Designing a nanobody against a bacterial DUF433 protein

The target is a bacterial DUF433 domain-containing protein, and the sequence used here may be a single domain of it.

Target sequence: MKTSVKSVRINDATARDIEQLRRGRRATFSSLASELIAEAAKMRRCPGVVFADGPSGRRARIEGTGIEVWEVIASYLALGKDEKRLKKAYAWLSDRQLLAALGYYRAYPKEMEDLVDANRDMDENIVRERLPFVRRSPR

Starting nanobody (VHH) sequence: QVQLVESGGGLVQAGGSLRLSCAASGFTHRILIMAWYRQAPGKEREWVAAILTASGTKKYADSVKGRFTISRDNAKNTVYLQMNSLKPEDTAVYYCYVLSSAEYWGQGTQVTVSA

Structure prediction before any mutation:
Amino acid sequence: MKTSVKSVRINDATARDIEQLRRGRRATFSSLASELIAEAAKMRRCPGVVFADGPSGRRARIEGTGIEVWEVIASYLALGKDEKRLKKAYAWLSDRQLLAALGYYRAYPKEMEDLVDANRDMDENIVRERLPFVRRSPR
Amino acid sequence: QVQLVESGGGLVQAGGSLRLSCAASGFTHRILIMAWYRQAPGKEREWVAAILTASGTKKYADSVKGRFTISRDNAKNTVYLQMNSLKPEDTAVYYCYVLSSAEYWGQGTQVTVSA
Repeated sequence: MKTSVKSVRINDATARDIEQLRRGRRATFSSLASELIAEAAKMRRCPGVVFADGPSGRRARIEGTGIEVWEVIASYLALGKDEKRLKKAYAWLSDRQLLAALGYYRAYPKEMEDLVDANRDMDENIVRERLPFVRRSPR
Repeated sequence: QVQLVESGGGLVQAGGSLRLSCAASGFTHRILIMAWYRQAPGKEREWVAAILTASGTKKYADSVKGRFTISRDNAKNTVYLQMNSLKPEDTAVYYCYVLSSAEYWGQGTQVTVSA
């Protein structure tokens, strides 16, 4: 992955806030600042999407729901990109919430497709139980 | 092949309880949603409760909140619906629903709540 260095001036109050966020995390100031900038830009492009930590890392979520955007996109793809069927499957979500997820997918298709692909198969333990000849790794 | 096997339906008096089960087998793709729907005579099928398998998030229709509980046994790939304080209005065929690589529906199990 290619990166470049850009310099910014940060006031003392903002720098202090970032340092407080580092507490209890294994993050450098630079890596956390980069994460915050990337997320802020994504949230500005995609109203209704926020970021939160989860067991598998920090990912985009539909605001106010606890639902990760990639889950909705995986469902959308499984339903043949049929928005009516998607709405029925997520009956508790508003149209605005579903549109927020789909809008994020339009803005960041590779991010979403990578997450969908990484989670396409059943949990490895479940797959092994159902298809015991399936290998975990190359031999 | 994919199979959804529902059980636990029956006749119960108002105020009573039932526990529905749906055992899911034959899936090779990650299950995204496990849910319960119901259809009363002369009405359209309506969503009752869902669990999102990745996050464990549980959601309920307003009509069943506080009375019904959806849960999942990950080891058995089974979803449950604990139905308490049942009302005659809960009388319906209850269907198990799974979203994975496609949509899958169970055959349905009848729940009848007598006054």

The site combines helices and loops. The target's helices supply acidic E71, a mostly nonpolar stretch from A74 to L79, basic R85 and K88, and a polar patch around N119 and R120. Its loops supply I67, E68 and the aromatic Y90 and W92. The nanobody starts with its binding loop CDR1 near target N119, A74 and Y90, CDR2 near I67, E71 and W92, and CDR3 near L79 and R85.

Numbering runs sequentially along each chain, without an antibody scheme. Every structure and binding outcome here is computed, not measured. Each round edits the baseline, meaning the best design so far, and is judged against it.

1. What does L32T in CDR1 do? Result: The modelled interaction gets much weaker, so the edit is dropped. Binder L32 rests against target A74 and S75, which threonine only grazes, and neighbouring binder I33 loses its contact with target A89. The shorter, more polar side chain probably cannot cover this helix surface.

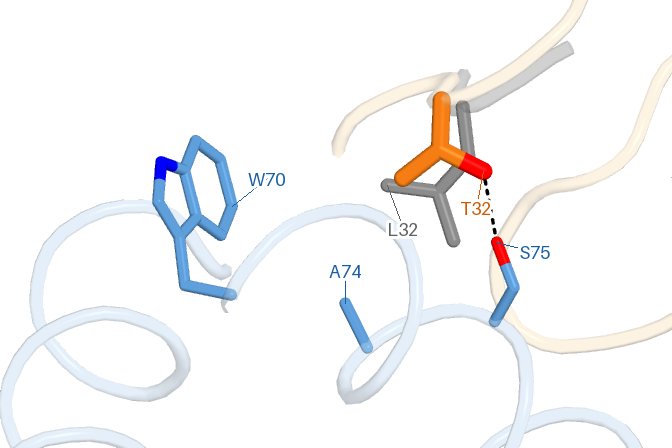
Binder edit L32T is shown near target W70, A74 and S75, with the old side chain gray, the new one orange and target residues blue. In every panel, a dashed line is a polar contact in that particular model; the text follows the consensus of the predictions, so the two can differ.

2. How do G26D in CDR1 and E103L in CDR3 fare together? Result: The variant is a far poorer predicted binder and is set aside. Binder G26 has no stable target contact, while E103 lies against target L79 and forms a salt bridge with R85. Leucine cannot form that bridge, but the variant cannot be placed reliably on the target, and either edit could be responsible.

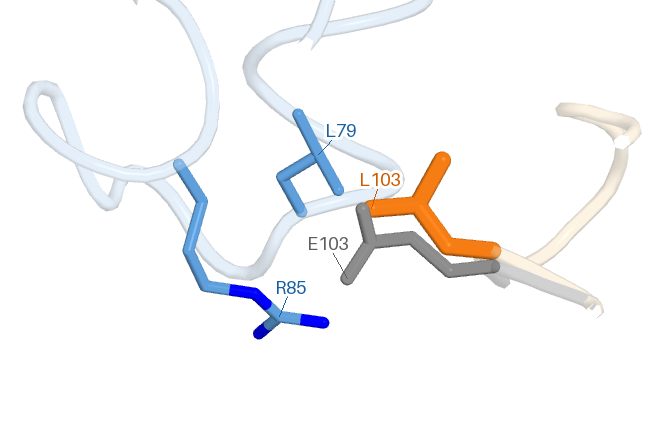
E103L is shown near target L79 and R85, with the variant overlaid on the baseline pose.

3. Does A102G in CDR3 make a difference? Result: The edit is predicted to be about neutral, and the baseline stays. Alanine and glycine both just brush target A78, suggesting that the methyl group contributes little.

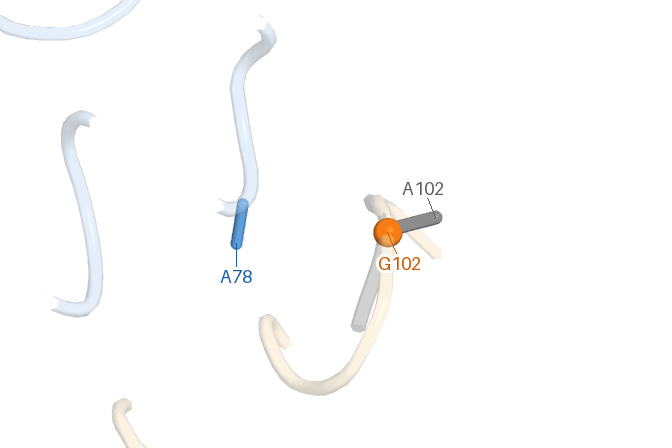
A102G is shown near target A78.

4. What follows from R30Y and I33V in CDR1 with S55D in CDR2? Result: The combination is predicted to be strongly deleterious and is not kept. In the baseline, binder R30 hydrogen-bonds to target N119 and the R120 backbone, and binder I33 sits against target A89 and Y90. Binder S55 skims target G66 and E71, so an aspartate there might be repelled by E71. The variant's binding geometry is uncertain, however, and no edit is isolated.

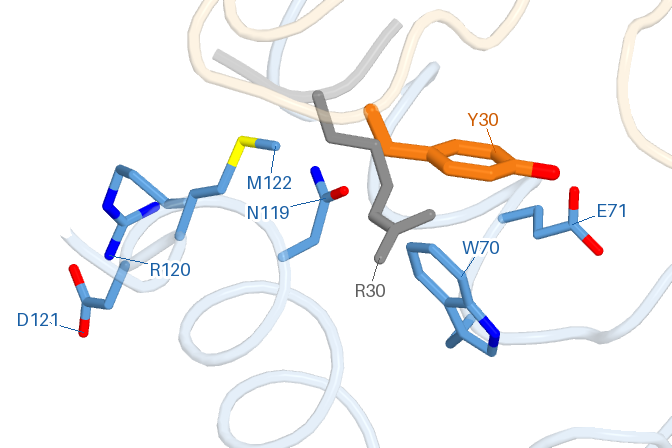
R30Y is shown with target W70, E71 and N119 through M122.

5. What about S55K alone? Result: The modelled interaction gets stronger, and S55K enters the baseline. Serine's light touch on target G66 and E71 gives way to a lysine near target R61, a like charge, and binder A54 loses contact with target W70. These contacts do not explain the gain.

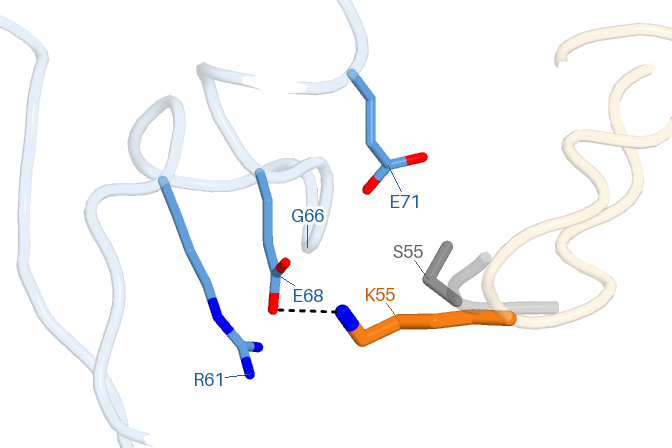
S55K is shown with target R61, G66, E68 and E71.

6. What happens with R30Q in CDR1 plus A54G and K55T in CDR2? Result: This is a better predicted binder, and all three edits carry forward. Binder R30's hydrogen bonds to target N119 and R120, and the salt bridge it has to D123 in this baseline, give way to faint contacts from Q30. Where binder A54 leaned on target E71, G54 hydrogen-bonds to it through the backbone. Binder T55 removes the positive charge near target R61, nestles against E68 and E71, and bonds to E71 through both backbone and hydroxyl.

The nanobody also shifts. Its L52 reaches target E71 and its K59 bonds to the target T65 backbone, while its H29, I33 and W47 lose contact with target R120, A89 and A91, respectively. Surrounding the E71 carboxylate with hydrogen-bond donors plausibly outweighs the losses, though no single edit can take the credit.

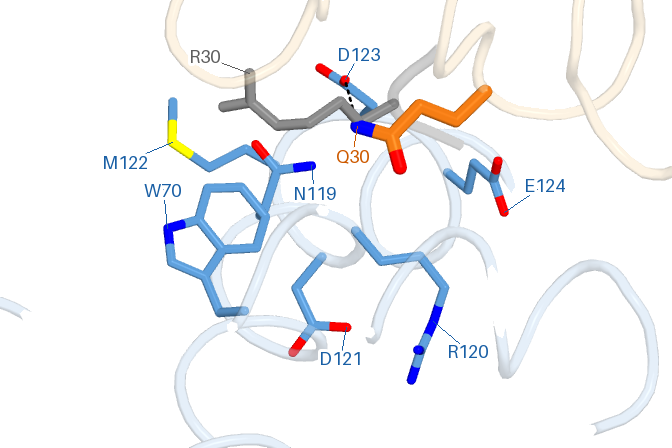
R30Q is shown with target W70 and N119 through E124.

7. How does the design respond to G54E in CDR2 and Y97W in CDR3? Result: Predicted binding falls sharply, and the baseline stands. The binder G54 backbone bonds to target E71, while binder Y97 only grazes target A89. No dependable arrangement emerges for the variant. Glutamate may be repelled by target E68 and E71, or tryptophan may be too bulky.

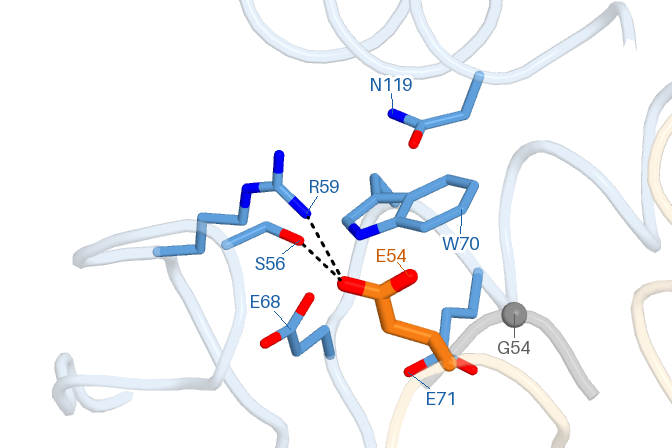
G54E is shown with target S56, R59, E68, W70, E71 and N119.

8. What do two histidines, L52H in CDR2 and Y97H in CDR3, bring? Result: The modelled interaction becomes far weaker, and neither is kept. Binder L52 fits among target I67, E71, Y90 and W92. H52 adds a hydrogen bond to E71 but loses Y90, and binder H97 merely brushes target R85. The nanobody moves, gaining some contacts but losing others, including those from its W47 to target W92 and its G54 to target E71. A polar ring may suit this largely hydrophobic cluster poorly, although Y97H could contribute.

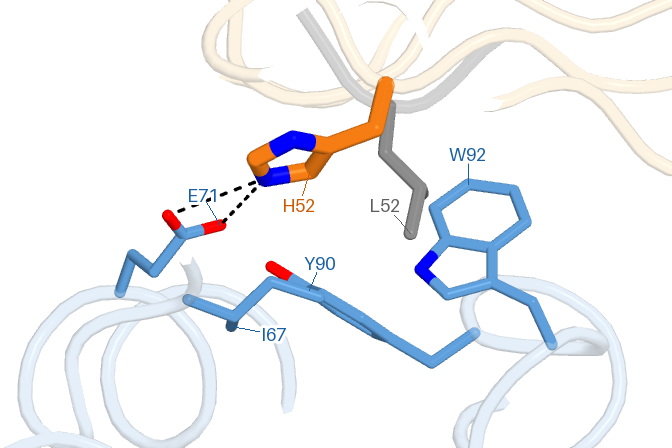
L52H is shown with target I67, E71, Y90 and W92, with the old binder overlaid on the new pose.

9. Where do H29R and I33Y in CDR1, with E103Q in CDR3, lead? Result: They give a poorer predicted binder and are dropped. Binder position 29 makes no lasting contact either way. Binder Y33 keeps isoleucine's contact with target Y90 and adds packing and hydrogen bonds with W92 and the A89 backbone. Binder E103, by now only skimming the target, becomes a glutamate's neutral counterpart resting on target A89. The added contacts leave the decline unexplained.

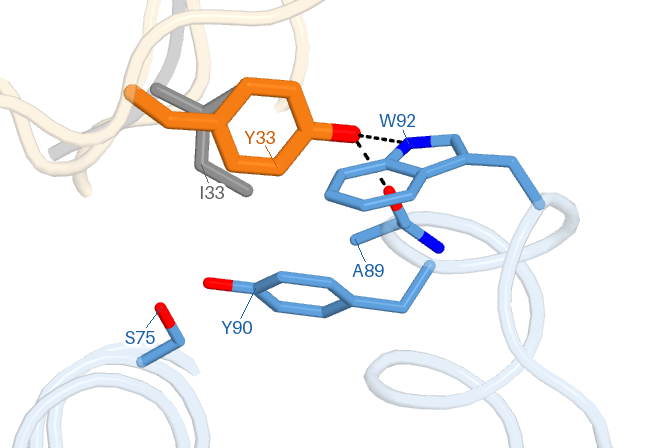
I33Y is shown with target S75, A89, Y90 and W92.

10. What is the effect of Q30K in CDR1 and S101M in CDR3? Result: The pair is predicted to be highly deleterious, so the baseline holds. Unlike the loosely placed Q30, binder K30 hydrogen-bonds to target N119 and the R120 backbone and touches M122. Binder position 101 stays marginal, near target A78. The pose shifts, restoring the salt bridge from binder E103 to target R85. As in the previous round, richer contacts do not account for the outcome.

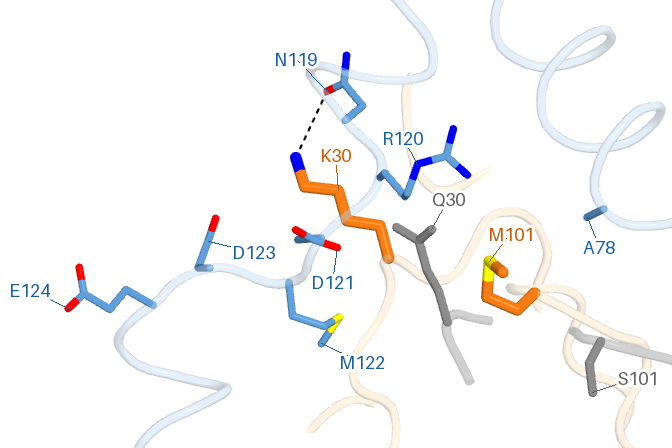
Q30K and S101M are shown with target A78 and N119 through E124.

11. How do L52Q in CDR2 and S100V in CDR3 perform? Result: Expected binding is much weaker, and both are discarded. Binder L52 sits in the cluster around target I67 and W92, whereas binder S100 hardly reaches target A78. The variant has no trustworthy placement, but putting a polar amide in that cluster is a plausible cost.

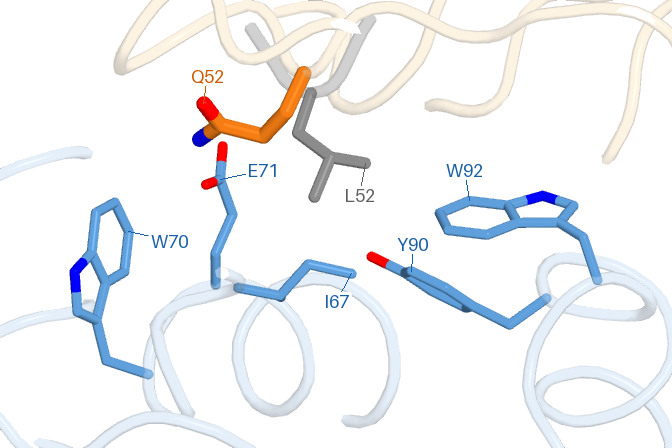
L52Q is shown with target I67, W70, E71, Y90 and W92, with the variant overlaid on the baseline pose.

12. What does L52R do on its own? Result: It makes a far poorer predicted binder, and leucine stays. Leucine's contacts with target I67, E71, Y90 and W92 give way to an ill-defined complex. This round isolates binder position 52, where a long, charged side chain probably fits badly among nonpolar groups, even with an acid nearby.

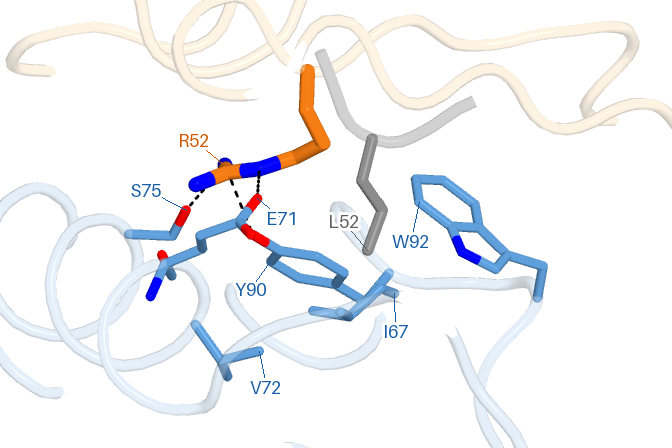
L52R is shown with target I67, E71, V72, S75, Y90 and W92.

13. What comes of L52V, T53S and K59R, all in CDR2? Result: The modelled interaction weakens greatly, and none is retained. Binder S53 and R59 reproduce their predecessors' contacts, but V52 holds only target I67 and W92, losing E71 and Y90. The pose shifts, and binder T55 lets go of target E71. Valine may be too short to seat the loop, though the edits are not separated.

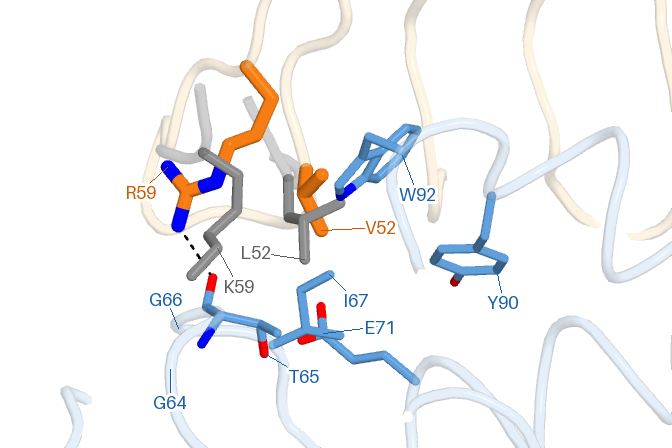
L52V and K59R are shown with target G64 through I67, E71, Y90 and W92.

14. How do T57V in CDR2 and E103I in CDR3 fare? Result: The pair is predicted to be beneficial and joins the baseline. Binder position 57 brushes target G66 and I67 before and after. Where E103 only skimmed target R85, K88 and A89, I103 settles against K88 and A89. Hydrogen bonds also appear from binder Y97 to the target A89 backbone and from the binder S101 backbone to target R85. Closer seating of CDR3 may explain the gain, but T57V could share in it.

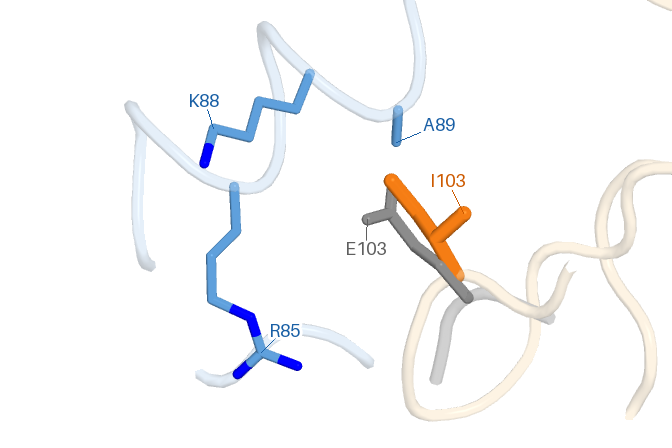
E103I is shown with target R85, K88 and A89.

15. What happens with an edit in each CDR, Q30E, T55D and S101G? Result: The variant is a much poorer predicted binder and is dropped. In the baseline, binder Q30 touches target D123, binder T55 bonds to target E71 beside E68 and W70, and binder S101 bonds to target R85. The new contacts cannot be assigned reliably. Both new acids would face target acids, making repulsion a reasonable guess, and glycine may loosen CDR3.

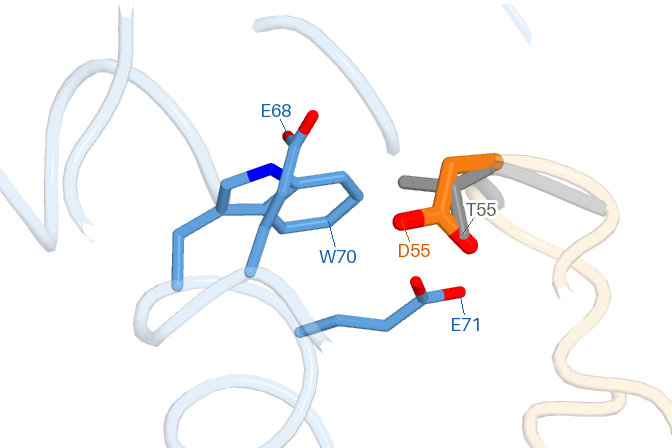
T55D is shown with target E68, W70 and E71, with the variant overlaid on the baseline pose.

16. What does L99N in CDR3 change? Result: The edit is predicted to be severely deleterious and is not adopted. Binder L99 lies against target L79 and A89, while the asparagine variant finds no convincing position on the target. A small polar amide probably cannot replace that hydrophobic contact.

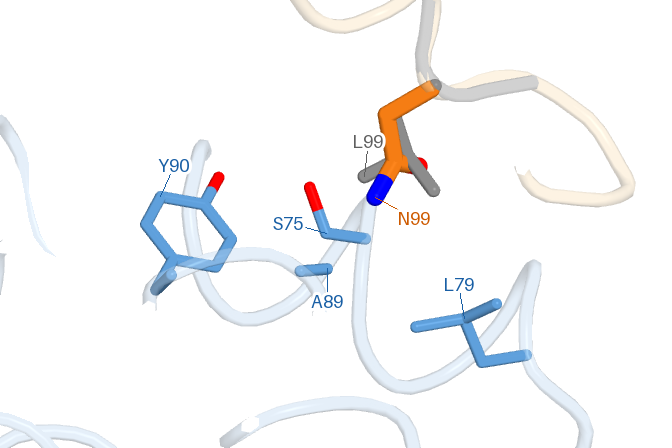
L99N is shown with target S75, L79, A89 and Y90, with the variant overlaid on the baseline pose.

17. How does S100V in CDR3 behave alone? Result: The modelled interaction gets weaker, so serine stays. Both side chains only graze target A78. The binder T53 backbone gains a hydrogen bond to target E71, but binder S101 loses its bond to target R85. Branched valine may alter the shape of CDR3.

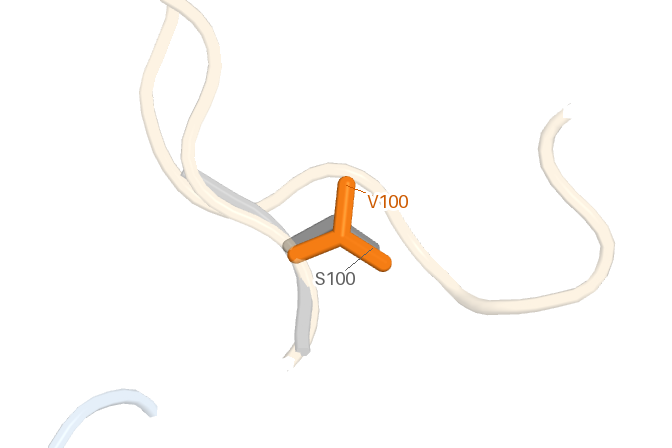
S100V is shown with no target residue close enough to draw.

The best design overall comes from round 14 and is a far better predicted binder than the start. It carries R30Q, A54G, S55T (by way of lysine), T57V and E103I.

Final sequence: QVQLVESGGGLVQAGGSLRLSCAASGFTHQILIMAWYRQAPGKEREWVAAILTGTGVKKYADSVKGRFTISRDNAKNTVYLQMNSLKPEDTAVYYCYVLSSAIYWGQGTQVTVSA

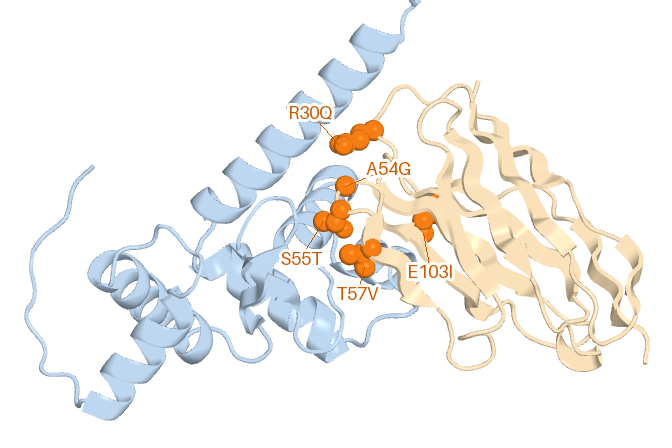
The final complex is shown with the target pale blue, the binder pale orange and side chains that differ from the start as orange spheres.

So what does this target want from a binder? The predictions favor leucine at three binder positions, each supported by a single edit: L32 against target A74 and S75, L52 among target I67, E71 and W92, and L99 against target L79 and A89. Around them, binder I33 meets target Y90, and binder W47, A50 and K59 surround target W92, though these positions are not tested alone.

Judging from combined edits, the predictions also favor small, uncharged residues at binder 54 and 55, where glycine and threonine donate hydrogen bonds to target E71. They likewise favor binder I103 against target K88 and A89, introduced together with V57, in a CDR3 whose Y97 and S101 hydrogen-bond to the target.

They disfavor shorter, polar or charged replacements for the three leucines, as well as valine at binder 100. Every variant with an acid at binder 54 or 55 is also predicted to bind much more weakly, although each carries other edits. Extra hydrogen bonds or salt bridges alone are no assurance of a better predicted binder.